# Substitutions in a minibinder against the ribonuclease P protein component

The target is the ribonuclease P protein component from Mycobacteriales: MLPEQHRLHRTSEFQNAVRRGRRTGRHDVVVHLYARDDTTSLESPIGARFGLVVSKAVGPAVTRHRVARRLRHICSSVLPVVSKDVDVVLRALPGAAVATSSDLERQVVSSLRRLGALPAMNSSPPVPSESNAASARSVTG

The starting binder: DVEAEYEGDYATLKLRGVTEKFLLRLEKLFNENGIDIEFLDEDDEKGIIWIRMSRKDAEKVIELAKKYLQ

Backbone model:
Amino acid sequence: MLPEQHRLHRTSEFQNAVRRGRRTGRHDVVVHLYARDDTTSLESPIGARFGLVVSKAVGPAVTRHRVARRLRHICSSVLPVVSKDVDVVLRALPGAAVATSSDLERQVVSSLRRLGALPAMNSSPPVPSESNAASARSVTG
Amino acid sequence: DVEAEYEGDYATLKLRGVTEKFLLRLEKLFNENGIDIEFLDEDDEKGIIWIRMSRKDAEKVIELAKKYLQ
């Protein structure tokens, strides 16, 4: 279940994510990701927010409702691990009507990972480099 | 009983009491009136949907709901 603070409903929020965000598509879903700039607003939501777009291309209203429910469930499941301060819009494509929940979840997760909103699967190797020294200079500089 | 939020040329309507029968009635009404909607969110436990349409269409839907769905 997604609490209200993690839900996008306002048209401006959707438009912002779609127009200013990055996107990637899979067989049955397109994912838009917009990294919010929260340094300018004291009332910015904390954490990720999710919105859906399920149009008539997916099917009749009963089918669209079912697809929306499946996508919302996926949003709830990724909420704990997704980057904070992002707005995510999931657009269902016609194939979503017959995709399994498992397939939709895999597509959403791989999309979020490609967009940089989920951790990469491999840990950073112990590559000895000057990156540690550069980080120390950045912190002090 | 319908909450509407208007932004420019768009409206987002929050509808409660959503069942399968309700969705079938809504779809028939929208198709017969040429109203195109997108689902933006749902809360199945509370029987809520959020749908987006043009502002003009939303005004028509609210009028139809006052006459037809009461």

All structures and binding changes here are computed predictions, not laboratory measurements.

## Tryptophan in place of Phe39

How does a larger ring fare in the binder's third strand? Predicted binding is sharply reduced, so the start remains the working design. Phenylalanine pairs its backbone with target Val54 and rests against Ala61, Arg64 and His65. Tryptophan yields no reliable complex, perhaps because it is too bulky.

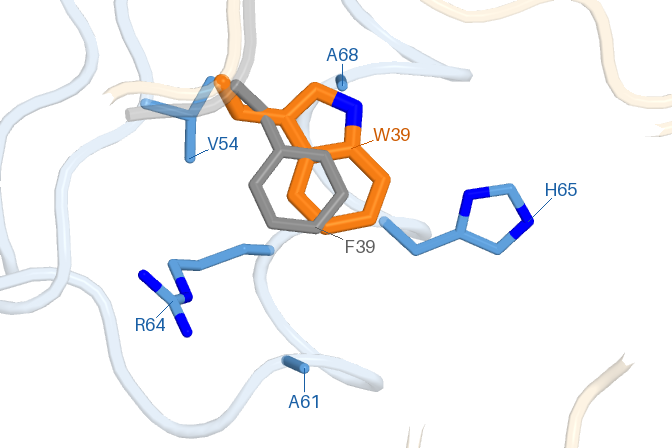
Tryptophan (orange) in place of Phe39 (gray), with target Val54, Ala61, Arg64 and His65 (blue). In every panel, a dashed line is a polar contact in that particular model; the description keeps to bonds found in a majority of the models.

## Histidine in place of Glu7, valine in place of Glu20

What follows from removing these binder acids? The variant scores far below the working design and cannot be placed reliably. Glu7, in the first strand, hydrogen-bonds to target Thr11 and Ser12; Glu20, in the first helix, touches target Val62. Either loss could be responsible.

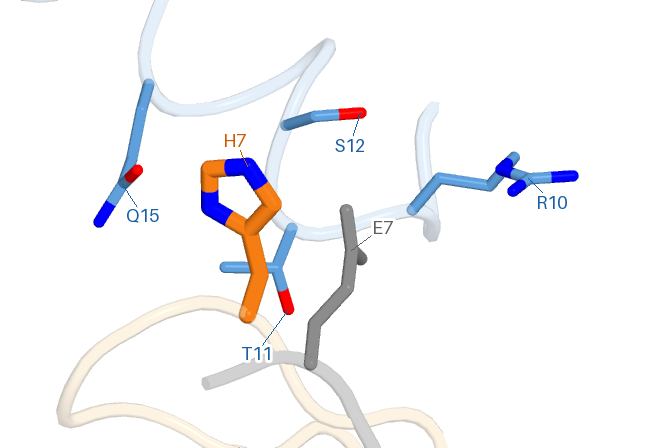
Histidine in place of Glu7, with target Thr11 and Ser12.

## Threonine in place of Asp36, isoleucine in place of Leu40

What do beta-branched side chains do here? Together they are predicted to boost binding, and both enter the working design. Loop residue Thr36 touches target Lys56 without aspartate's salt bridge. In the third strand, Ile40 keeps leucine's contacts with target Phe14 and Leu52 and adds His9. That packing may help, though neither substitution is tested alone.

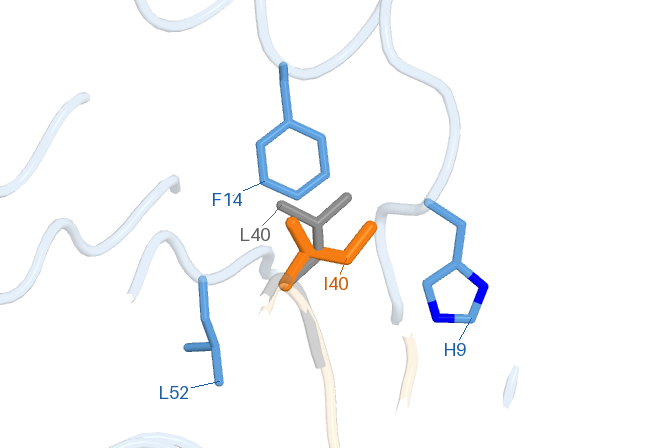
Isoleucine in place of Leu40, with target His9, Phe14 and Leu52.

## Leucine in place of Phe39

Does binder position 39 need a ring? Predicted binding is essentially unchanged, and Phe39 stays. Leucine preserves the backbone bond to target Val54 and trades target Ala61 for Ala68, suggesting that an aliphatic side chain suffices.

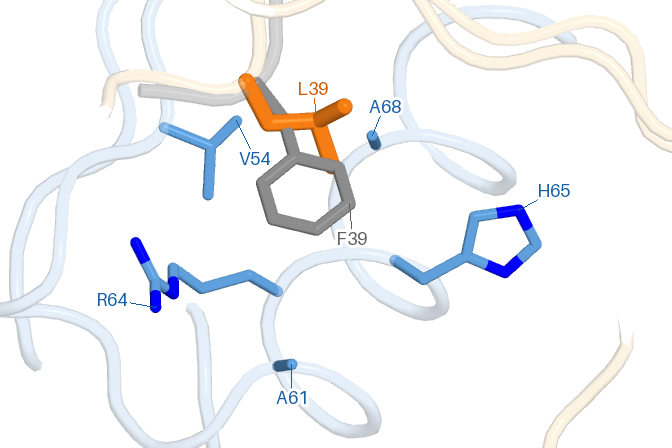
Leucine in place of Phe39, with target Val54, Ala61 and Ala68.

## Lysine in place of Ile40

How does a positive charge suit this binder strand? The variant is expected to be a much weaker binder, with no dependable placement. Lysine probably suits isoleucine's spot against target His9 and Phe14 poorly, especially on so basic a surface.

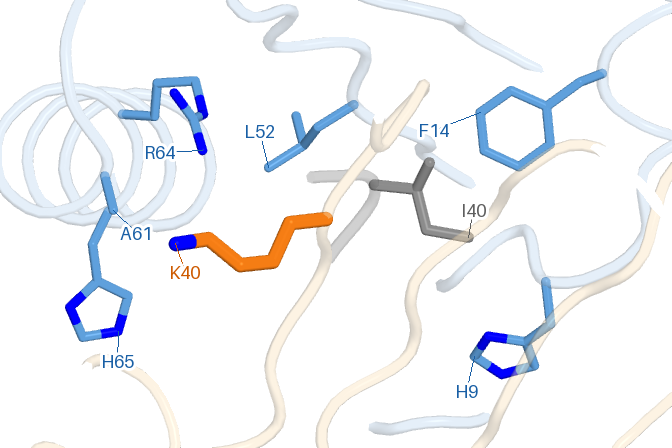
Lysine in place of Ile40, with target His9 and Phe14.

## Valine in place of Glu27, tryptophan in place of Phe39

What if tryptophan accompanies a substitution in the binder's first helix? Predicted binding is greatly reduced, and no convincing complex forms. Valine removes the glutamate lying by target Pro60 and Ala61, but tryptophan alone causes a large drop, so valine's share is unknown.

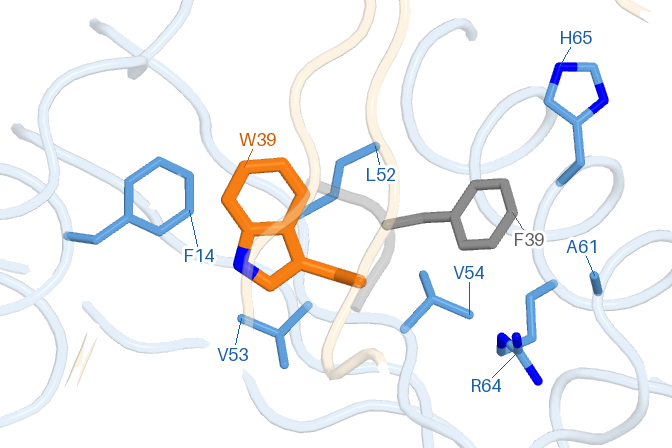
Tryptophan in place of Phe39, with target Val54, Arg64 and His65.

## Leucine in place of Glu38, tyrosine in place of Glu45

How does the binder fare with these less polar residues? It scores far below the working design, and its placement is uncertain. Glu38, in the third strand, touches target Ser55, while loop residue Glu45 only grazes target Met1. These modest contacts do not explain the drop.

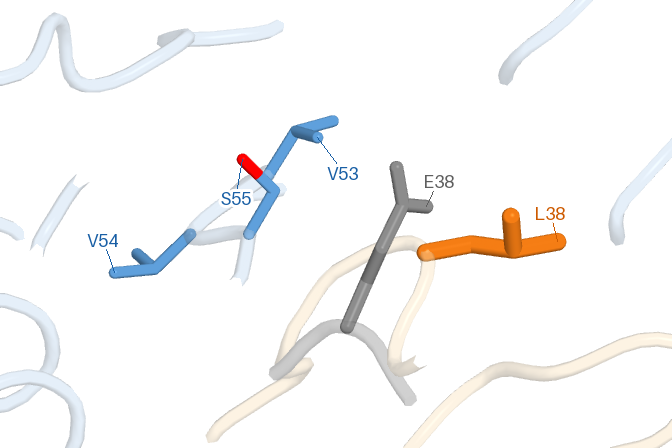
Leucine in place of Glu38, overlaid on the earlier design's pose, with target Val53 and Ser55.

## Glutamate in place of Phe30

What does another acid do in the binder's first helix? Predicted binding is improved, and Glu30 joins the working design. Phenylalanine makes no lasting target contact, whereas glutamate lies against target Lys56 and forms a salt bridge with Arg64. Complementary charge probably explains the gain.

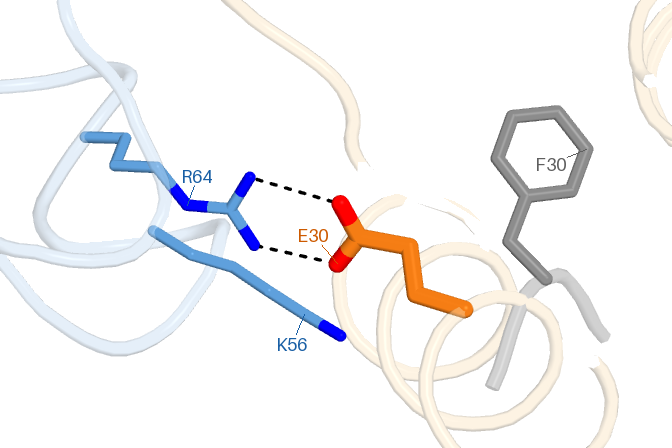
Glutamate in place of Phe30, with target Lys56 and Arg64.

## Aspartate in place of Phe39

How does an acid fare at this strand position? It is predicted to diminish binding. Aspartate gains a salt bridge to target Arg64 but gives up the ring's packing against Ala61 and His65. Binder Ile37 also loses its backbone bond to that arginine. Nonpolar packing seems worth more here than charge.

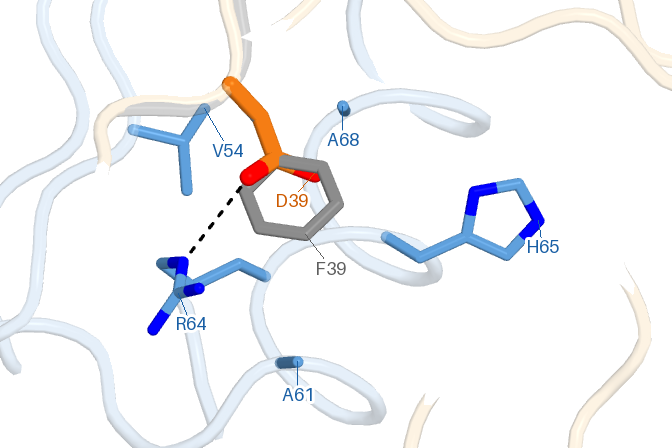
Aspartate in place of Phe39, with target Ala61, Arg64 and His65.

## Valine in place of Glu45

Does charge matter at this binder loop position? The trial scores level with the working design, which is retained. Both side chains touch target Met1, so the charge appears dispensable.

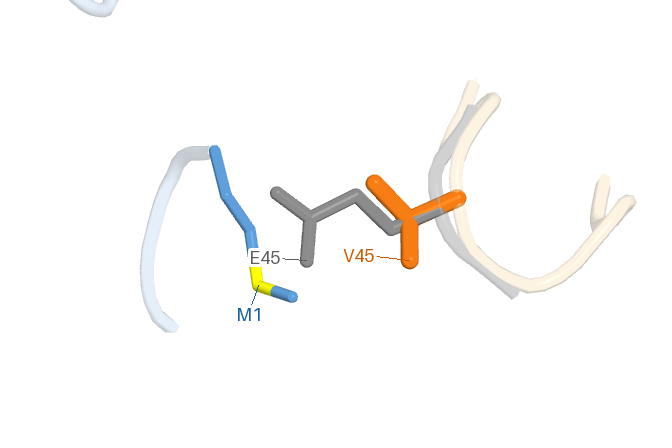
Valine in place of Glu45, with target Met1.

## Aspartate in place of both Glu27 and Glu45

What happens when these binder acids are shortened? Predicted binding hardly moves, and neither substitution is kept. Glu27 touches target Pro60; Asp27 adds a hydrogen bond to target Ala61 and a salt bridge to Arg64. Asp45 largely withdraws from target Met1. The added bonds bring no evident net benefit.

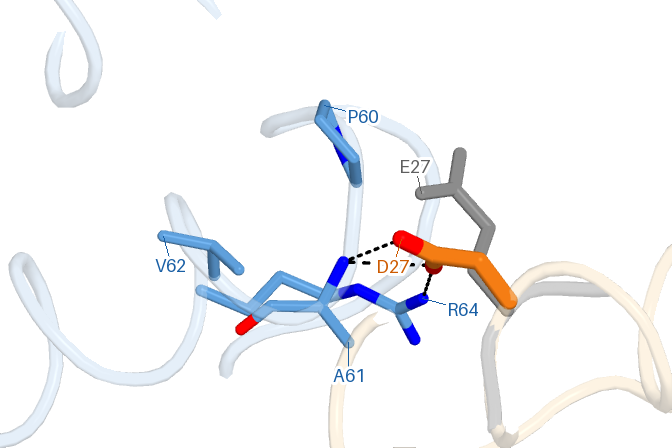
Aspartate in place of Glu27, with target Pro60, Ala61 and Arg64.

## Glycine in place of Asn31, tyrosine in place of Asp44

How much do these binder helix and loop residues matter? Predicted binding is about the same, so the working design stands. Glycine loses asparagine's hydrogen bond to target Lys56, and tyrosine touches target Arg69 without aspartate's salt bridge. Neither bond seems essential.

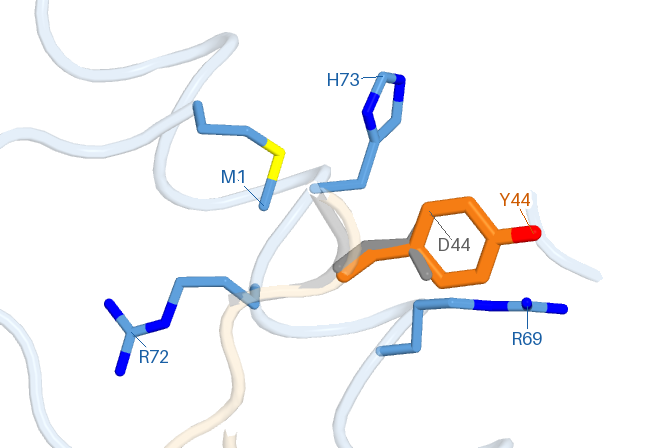
Tyrosine in place of Asp44, with target Arg69 and Arg72.

## Leucine in place of Glu7, glutamate in place of Ile35

What if an acid moves from the binder's first strand to a loop? The variant is expected to be a weaker binder. Leu7 touches target Thr11 and Ser12 but lacks glutamate's hydrogen bonds to them. Position 35 loses its backbone bond to target Lys56. Either loss may contribute.

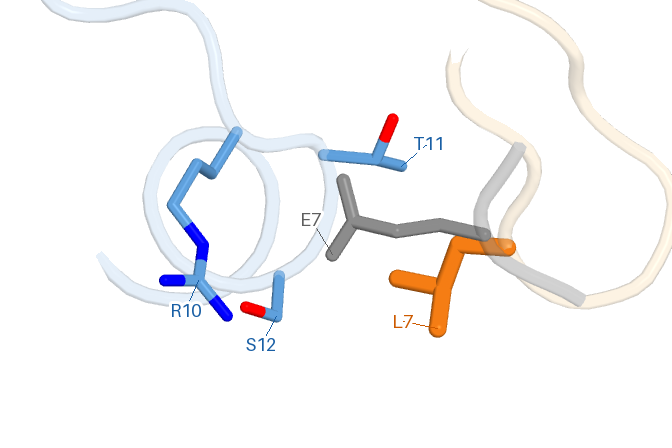
Leucine in place of Glu7, with target Arg10, Thr11 and Ser12.

## Tyrosine in place of both Glu45 and Trp50

How do tyrosines suit the binder's loop and fourth strand? They leave predicted binding much as it is and are not adopted. Tyr50 rests against target His9 as tryptophan does, suggesting a smaller ring serves, while contact between position 45 and target Met1 becomes faint.

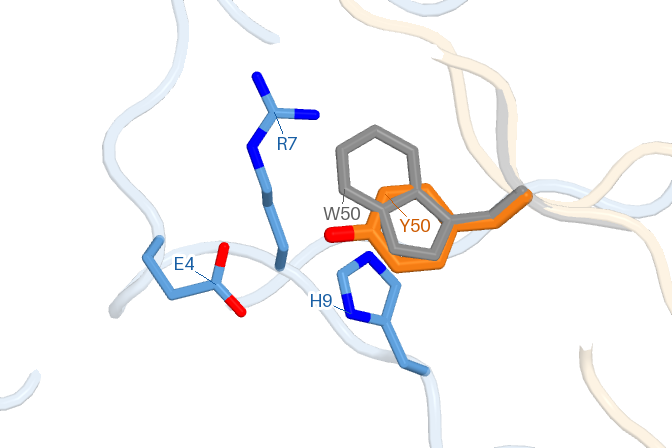
Tyrosine in place of Trp50, with target Arg7 and His9.

## Isoleucine in place of Phe39

What does beta branching do at this strand position? The trial roughly ties with the working design, and Phe39 remains. Like leucine, isoleucine meets target Arg64, His65 and Ala68 while leaving Ala61, apparently replacing the ring's packing adequately.

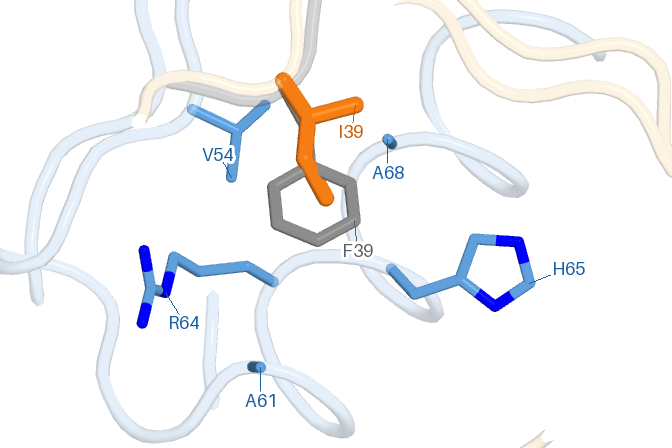
Isoleucine in place of Phe39, with target Arg64, His65 and Ala68.

## Glutamine in place of Glu42, valine in place of Ile49

Do conservative substitutions in the binder's third and fourth strands register? Predicted binding is effectively unchanged, and neither is carried forward. Gln42 keeps a backbone bond to target Arg7, loses that to Arg72, and hydrogen-bonds to His65 and Arg69. Val49 contacts target His65, which isoleucine only brushes. These shifts may balance.

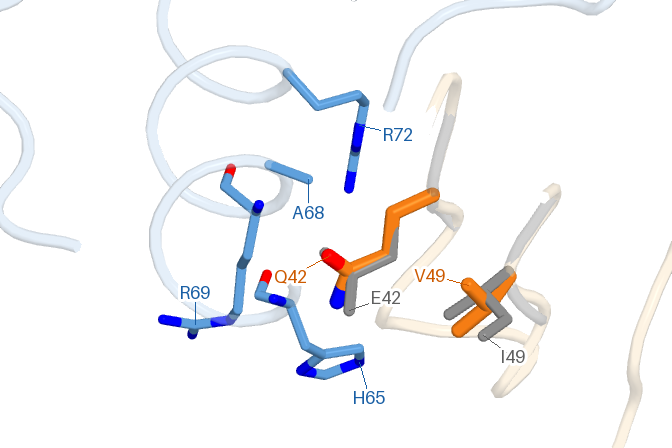
Glutamine in place of Glu42 and valine in place of Ile49, with target His65, Arg69 and Arg72.

## Leucine in place of Ile37, alanine in place of Glu45

How do these binder loop substitutions fare? They score on a par with the working design, which stays. Position 37 still bonds to target Arg64 through its backbone, plausibly explaining the tolerance. Ala45 loses contact with target Met1.

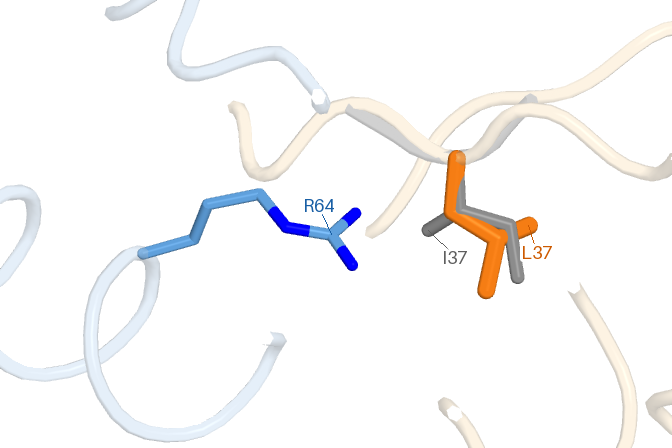
Leucine in place of Ile37, with target Arg64.

## Tryptophan in place of Ile40, leucine in place of Arg52

What comes of reshaping the binder's third and fourth strands? The pair is predicted to diminish binding severely, leaving no trustworthy complex. Binder Ile40 and Arg52 both lie against target Phe14, and the arginine also reaches target Thr11. Crowding by tryptophan, loss of arginine's packing, or both could be responsible.

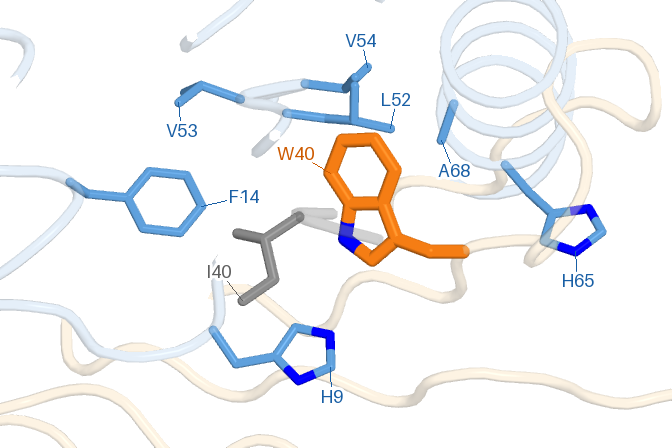
Tryptophan in place of Ile40, overlaid on the earlier design's pose, with target His9 and Phe14.

## The design with Glu30, Thr36 and Ile40

The best design carries glutamate in place of Phe30, threonine in place of Asp36 and isoleucine in place of Leu40. It scores far above the start, with a confidently predicted interface.

Its sequence: DVEAEYEGDYATLKLRGVTEKFLLRLEKLENENGITIEFIDEDDEKGIIWIRMSRKDAEKVIELAKKYLQ

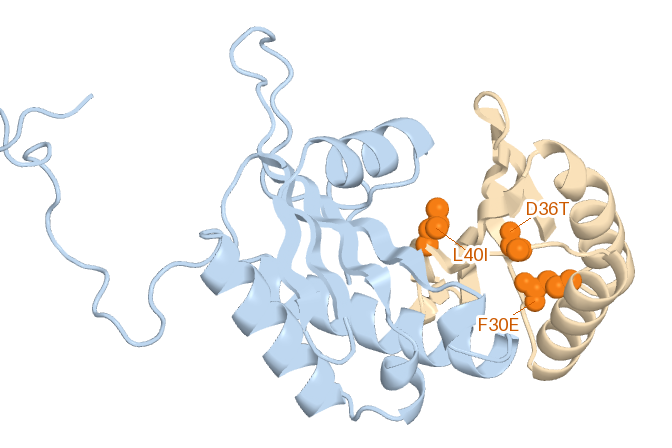
The final complex, with the target pale blue, the binder pale orange and side chains that differ from the start as orange spheres.

## What this target wants

The predictions favor a binder strand whose positions 39 and 40 pair with the backbone of target Val54 and Leu52 and carry moderately sized nonpolar side chains. Phenylalanine, leucine or isoleucine suits 39; isoleucine, introduced alongside Thr36, suits 40.

Around that strand, the favored binder sets acids against basic target residues: Glu30 against Arg64, and Asp41 and Asp43, neither of them varied, against Arg7. Binder Glu7 appears worth keeping for its hydrogen bonds, while position 45 accepts varied side chains.

The predictions argue against tryptophan or aspartate at binder position 39 and lysine at 40. Tryptophan at 40 and replacements of binder Glu7, Glu20, Ile35, Glu38 or Arg52 also warrant caution, although that evidence comes only from paired substitutions.